Reshaping a minibinder against a GreA/GreB family protein

The target, a Myxococcia protein with a transcription elongation factor GreA/GreB C-terminal domain: MSKAFTREDDSIAPGPEAPAPRLAPGEVRYVTPEGFRALQRELDLQDPSSRRAKMLSATLPLLTVHAPRCEGRAVFGCWVVLRDESGGETSWRIVGPDEADAREHRLSVASPLARELLGKQAGDSVSIELPRGAAEFEIVAIGASDPATR

The starting design, an 83-residue minibinder: MEEFLREGRELSRLPKREKEEYFRRNRPSTRVPEELLEALREAARRLRNPHQRNFFAAALEDGEPGPQTRYVMAQILIEDREQ

Predicted structure:
């Protein structure tokens, strides 16, 4: 058995990998309420013979819809505002792997960045180790809603 | 409810192609009749598996689950009854 796992570009593509839908005993795979509804609607619009429809049919009953309160610490479903070293600010929502989409500012809870963010508060700094060096961010704000919509 | 489950059983017996054609013909979904909607919500509360309860709650939120979602719900309920 090969034990070599190479993770050369994991940090560049923070989006999810869509693993096989089988869960290990005790494993929990979260999804936001909004993400679950979007995936359900997608299933019903997909051609039933498509690989995507089959994947969604198997996956949806295994997901745990999760909506903890955003009360000052970054938890699943929260929006976080991050400031990079240049002063640029970007907002992210921490979401399940199946609904992650960087273009929509949805950050997978399984990503290295989200793992560092969980449990942190506004004012905290996080650092993630990338092949090209450490990237550092400051948490500017944490909230239940998209900062762009106030 | 009994008709919903009977249809689910009949669909599960179809060859894969015929089942897929059924799903295509029944898109987009129509509203679930209110009586069935309430029966499905009540049946979901009796499910012992919390993932299944969550699936039903989300799937029934707007009352319009599509044909593939309805099929998954039917299979869950059929399997639950057979235990």
């Amino acid at each position: 058995m090969s034990k070599a796992f190479t993770r050369e570009d994991d940090s560049i593509a923070p989006g999810p990998e869509a693993p096989a839908p089988r869960l290990a005993p005790g494993e929990v795979r979260y999804v936001t309420p909004e993400g679950f509804r979007a995936l359900q609607r997608e299933l019903d619009l997909q051609d039933p013979s498509s690989r995507r429809a089959k994947m969604l049919s198997a996956t949806l009953p295994l997901l745990t819809v999760h909506a903890p309160r955003c009360e000052g610490r970054a938890v699943f479903g929260c929006w976080v505002v991050l400031r990079d070293e240049s002063g640029g600010e970007t907002s992210w929502r921490i979401v399940g792997p199946d609904e992650a989409d960087a273009r929509e500012h949805r950050l997978s809870v399984a990503s290295p960045l989200a793992r560092e963010l969980l449990g942190k508060q506004a004012g905290d700094s996080v650092s993630i180790e990338l092949p090209r060096g450490a990237a550092e961010f400051e948490i500017v704000a944490i909230g239940a809603s998209d900062p762009a919509t106030r | 409810m009994e008709e919903f489950l009977r249809e689910g059983r009949e669909l599960s017996r179809l060859p894969k192609r015929e089942k897929e054609e059924y799903f295509r013909r029944n898109r987009p979904s129509t509203r679930v009749p209110e009586e069935l909607l309430e029966a499905l919500r009540e049946a979901a509360r009796r499910l012992r598996n919390p993932h299944q309860r969550n699936f039903f709650a989300a799937a029934l939120e707007d009352g319009e689950p599509g044909p593939q979602t309805r099929y998954v719900m039917a299979q869950i309920l059929i399997e639950d009854r057979e235990q």

The site is a helical stretch of the target, from F36 to L62, and its adjoining loops. Binder helix 2 lies against the target's D47–S49 loop, helix 4 covers target F36, L60 and P61, and helix 5 sits over target Q40, L43, D44 and S57. Every structure and binding outcome here comes from computation, not experiment. Each variant is compared with the parent, the best design up to that point.

What does R27->K + N54->D + V72->W do? Predicted affinity falls. In the parent, R27 hydrogen-bonds to the backbone of target L45 and Q46, N54 grazes target T64 and V65, and V72 rests on target S57. The variant cannot be placed reliably, so no single mutation can be blamed.

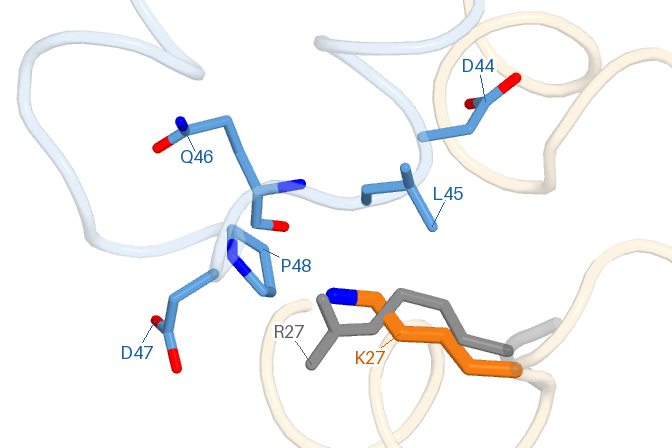
R27->K laid onto the parent's pose near target D44–P48, with the old side chain gray, the new one orange and target residues blue. In every panel, a dashed line is a polar contact in that particular model; a bond that most other predictions lack is treated as absent in the text.

How does D62->E fare? Predicted affinity holds level. D62 has no stable partner, while the longer glutamate forms a salt bridge with target R37. The binder's E61 loses its own bridge to that arginine, so one probably just replaces the other.

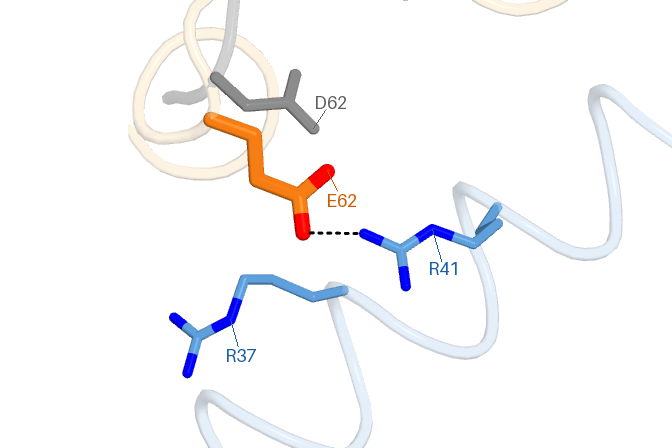
D62->E beside target R37 and R41, with the old binder laid onto the new pose.

What about R27->T + P65->R + Q68->I? This is a poorer predicted binder, with no dependable pose. Threonine is too short to copy R27's reach, and isoleucine cannot make Q68's side-chain hydrogen bonds to the backbone of target L43 and Q46. Either could matter, as could replacing the binder's rigid P65.

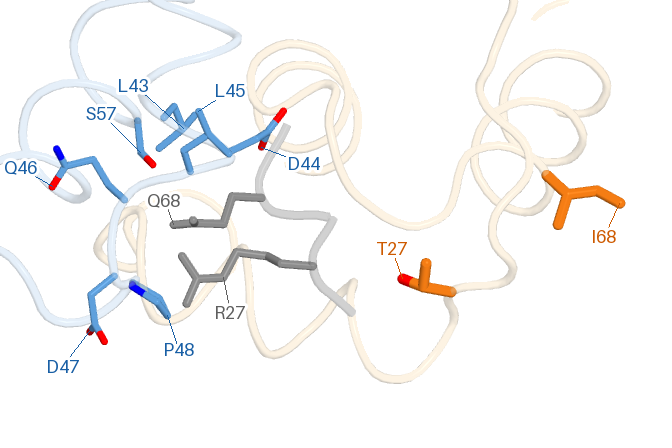
Q68->I and R27->T laid onto the parent's pose near target L43–P48 and S57.

What happens with K16->E + A59->V + D62->E? Predicted affinity rises sharply, and this becomes the parent. K16 sat near the like charge of target K54, and E16 turns that into a salt bridge. A59 made a backbone hydrogen bond to target Q40, whereas V59 packs against the ring of target F36. E62 only brushes target R37, and E61's bridge is lost.

Elsewhere, binder N54 settles onto target T64 and hydrogen-bonds to the V65 backbone, and binder V72 reaches target P61. Since D62->E alone was neutral, the charge reversal and added hydrophobic packing are the likelier causes, though they cannot be separated.

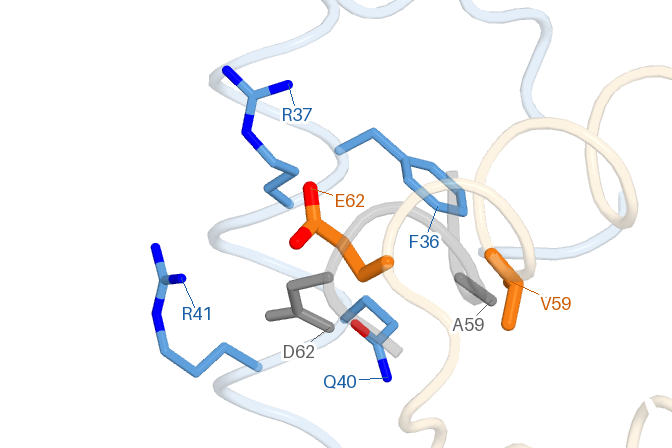
A59->V and D62->E near target F36, R37, Q40 and R41.

And V72->I? The variant is a better predicted binder and is carried forward. Both side chains touch target S57 and P61, and isoleucine's extra carbon may fill that space more snugly. The contacts alone do not explain the gain, as binder Q68 and T69 lose hydrogen bonds and I76 leaves target P61.

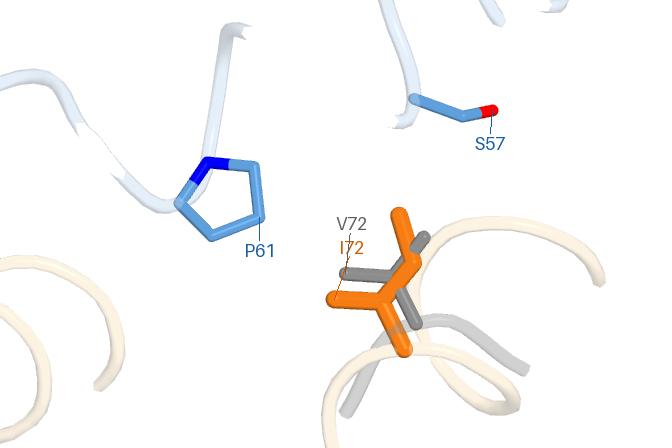
V72->I against target S57 and P61.

Does the reversal E62->D matter? Predicted affinity hardly moves. Glutamate leans on target R37 in this parent, and the shorter aspartate only skims it. As before, either acid seems to serve.

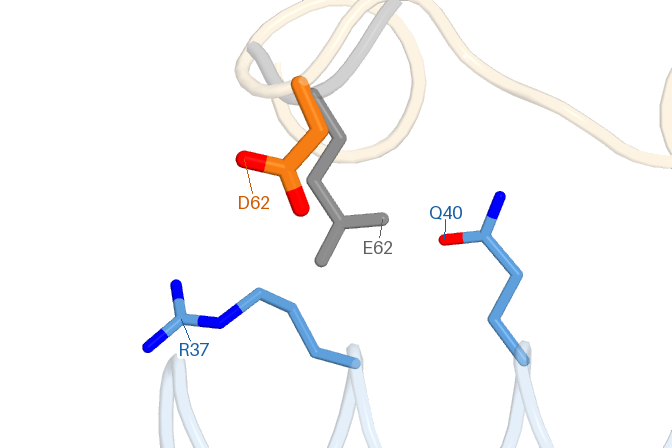
E62->D near target R37 and Q40.

What comes of S29->E? Predicted binding is essentially unchanged. The binder's loop serine scarcely meets target D44 and the glutamate finds no lasting partner, suggesting a peripheral position.

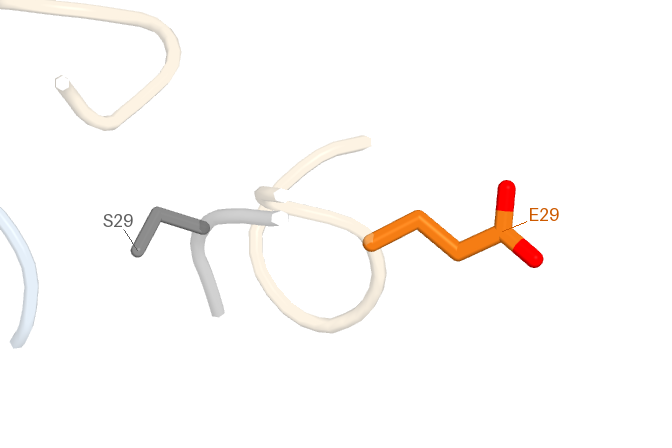
S29->E, with the old binder laid onto the new pose and no target residue near enough to draw.

How does A58->V compare? Predicted affinity falls. Valine touches target F36 and V65 just as alanine does, but binder N54 loses its hold on target T64 and V65. The extra bulk may nudge helix 4 away from that loop. New polar contacts, including a salt bridge from binder E62 to target R41, do not compensate.

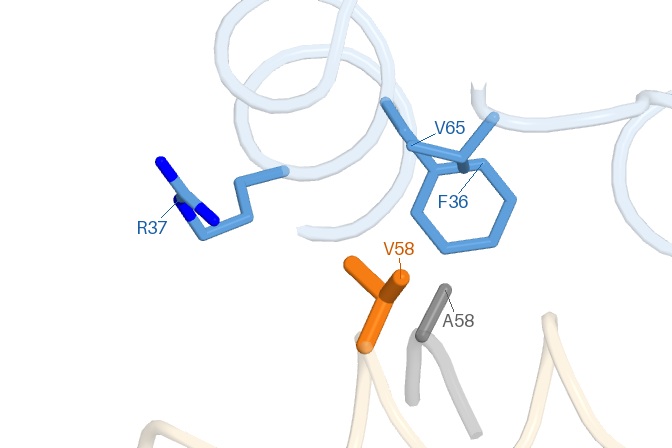
A58->V among target F36, R37 and V65.

What is the effect of F23->M + N54->W? The pair makes a poorer predicted binder. Methionine keeps phenylalanine's contact with target P48. Tryptophan lies on target V65 but gives up asparagine's backbone hydrogen bond and its packing on target T64, making position 54 the likelier culprit.

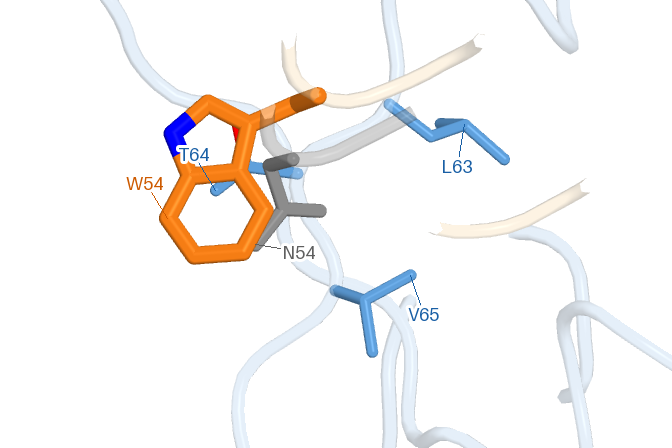
N54->W beside target L63, T64 and V65.

Where does R24->Y + S29->Q + N54->V lead? Predicted affinity falls steeply, and the model finds no convincing pose. Tyrosine lacks the charge for R24's salt bridge to target D47, and valine lacks the amide that N54 offers the target V65 backbone. Those losses plausibly matter more than the change at peripheral S29.

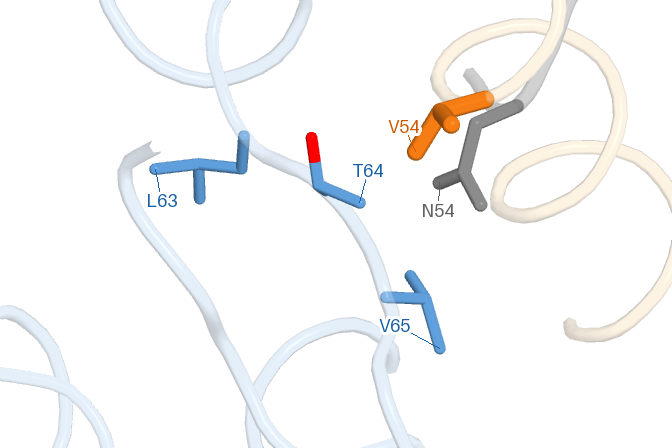
N54->V laid onto the parent's pose near target L63, T64 and V65.

What does R27->D + I72->V bring? Predicted affinity stays about the same. Aspartate drops R27's hydrogen bonds to the backbone of target D44–Q46, and valine keeps target S57 but loses P61. New hydrogen bonds from binder Q68 and T69 may offset this, but the contacts give no firm answer.

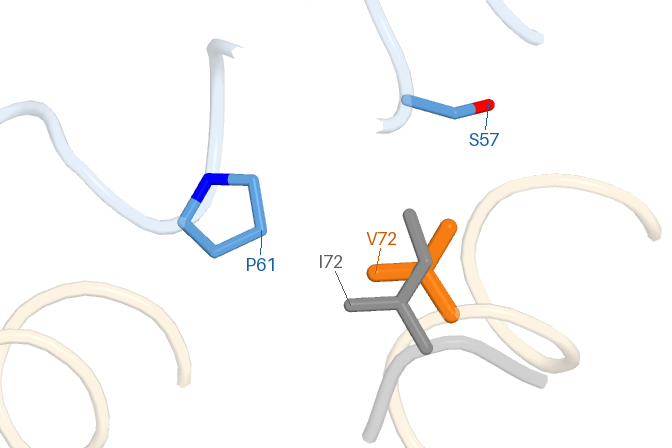
I72->V near target S57 and P61.

And R27->E by itself? It gives a poorer predicted binder. Arginine can donate hydrogen bonds to the target's D44–Q46 backbone, while glutamate cannot and makes no steady contact. That loss may be the cost, although the neutral variant carrying D27 shows that arginine is not indispensable.

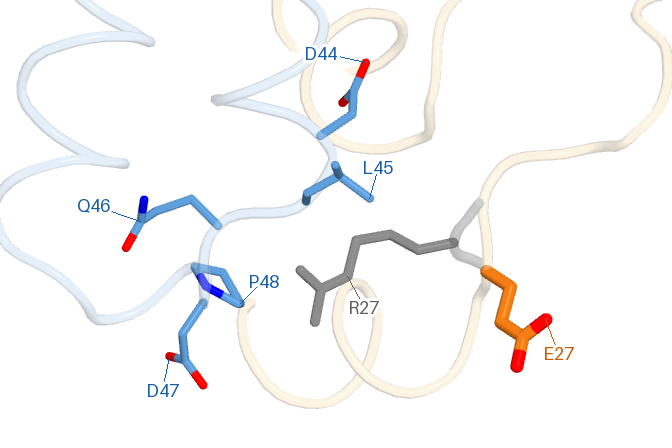
R27->E beside target D44–P48.

How about R24->H + N54->A? Predicted affinity falls a long way. Histidine still touches target D47 and P48, but the salt bridge is gone. Alanine only grazes target L63 and T64, with no hydrogen bond to V65. This is the second large drop with both positions changed, which suggests that at least one of these polar contacts anchors the binder.

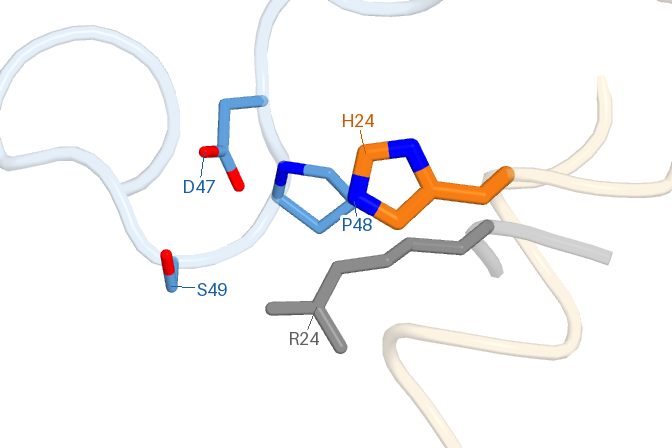
R24->H near target D47, P48 and S49.

What follows from Q68->W? The variant and parent are comparable predicted binders. Tryptophan keeps the packing on target L43 and P48 and spreads onto target A53, K54 and S57, but loses glutamine's hydrogen bond to the L43 backbone. The added surface may simply balance that loss.

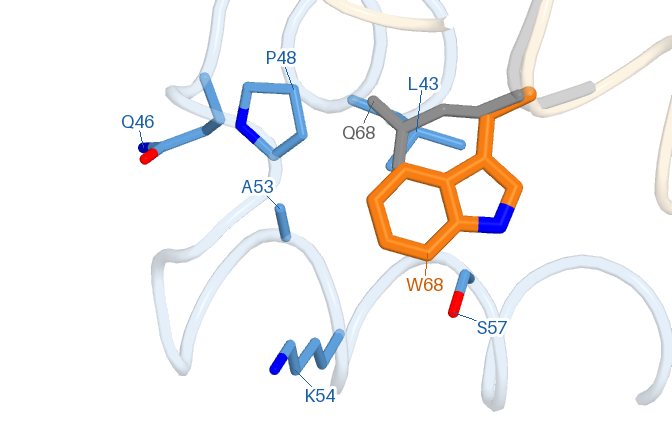
Q68->W among target L43, Q46, P48, A53, K54 and S57.

How does N54->Q + I72->V turn out? There is little change in predicted affinity. Glutamine preserves both the packing on target T64 and the hydrogen bond to the V65 backbone, so the amide may matter more than its reach. Valine again loses target P61, perhaps offset by new hydrogen bonds from binder R24 and Q68.

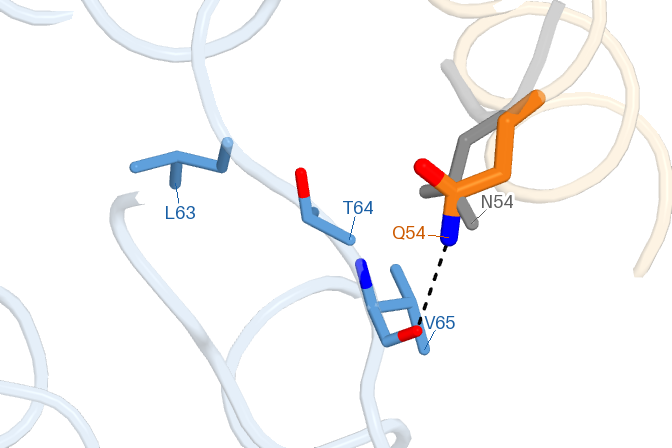
N54->Q beside target L63, T64 and V65.

What do we get from E20->P + R24->K + A58->E? A poorer predicted binder. Proline packs on target D47 and P48 but loses E20's salt bridge to target K54, and it may strain helix 2. Lysine, despite its charge, fails to keep R24's bridge to target D47. E58 still touches target F36 and V65, yet binder N54 is dislodged, as it was with V58. Any of these could contribute.

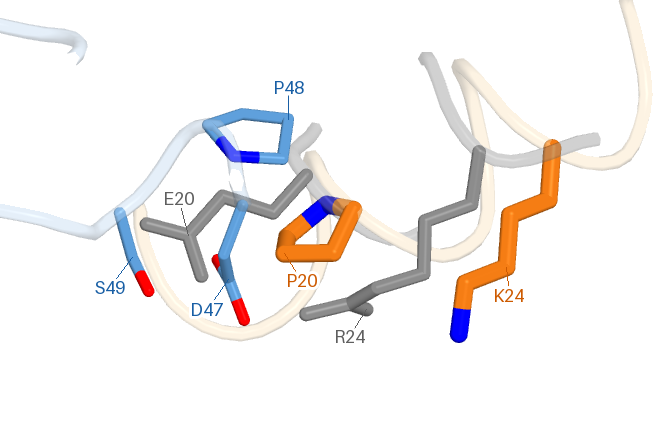
E20->P and R24->K near target D47, P48 and S49, with the old binder laid onto the new pose.

What does F23->M + V32->L do? Predicted affinity rises, and both mutations are kept. Methionine replaces phenylalanine on target P48, and neither residue at 32 steadily touches the target. Binder T69 gains packing on target Q40, and Q68 gains hydrogen bonds to target D44 and Q46, though those bonds also appear in poorer predicted binders. The contacts leave the cause, and each mutation's share, unclear.

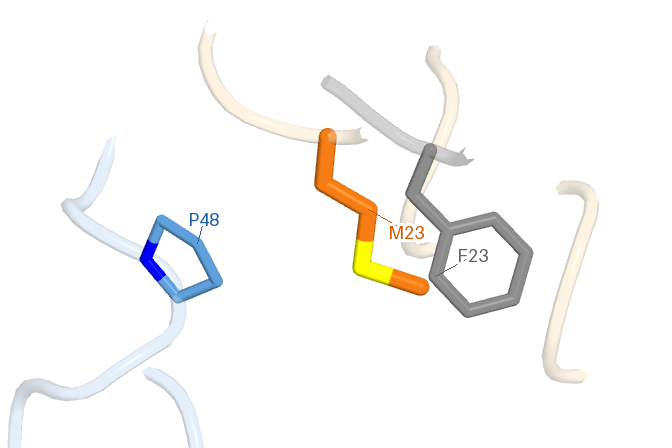
F23->M against target P48.

That variant is the best overall, a far better predicted binder than the start, with a confidently modelled interface. It carries K16->E + F23->M + V32->L + A59->V + D62->E + V72->I.

Its sequence: MEEFLREGRELSRLPEREKEEYMRRNRPSTRLPEELLEALREAARRLRNPHQRNFFAAVLEEGEPGPQTRYIMAQILIEDREQ

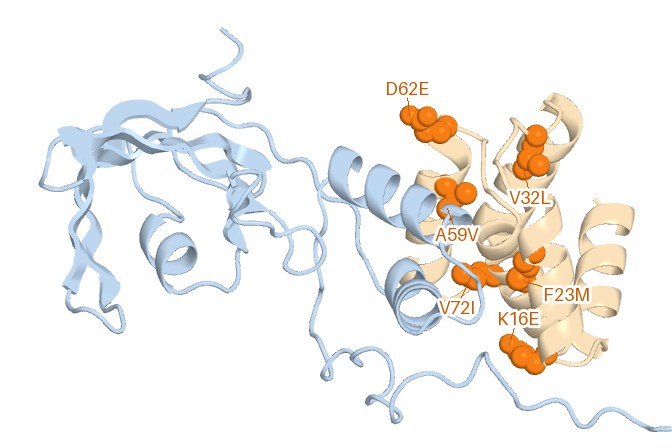
The whole final complex, with the target pale blue, the binder pale orange and side chains that differ from the start as orange spheres.

So what does this target want? The predictions favor hydrophobic cover for target F36, L60 and P61, supplied by binder F55, A58 and V59, with I72 on target S57 and M23 on target P48. Position 58 does best small. Around this packing they favor arginine at 24 for target D47, an amide at 54 for the target V65 backbone and, less firmly, arginine at 27 for the target L45 backbone. Binder G66, Q68 and T69 hydrogen-bond around target D44, though 68 also accepts tryptophan.

Either acid suits position 62, near target R37. Glutamate at 16, near target K54, belongs to the largest predicted gain, but it was never tested alone and its salt bridge is not among the final contacts. The predictions argue against enlarging 58, placing glutamate at 27 and, above all, giving up the arginine at 24 and the amide at 54 together.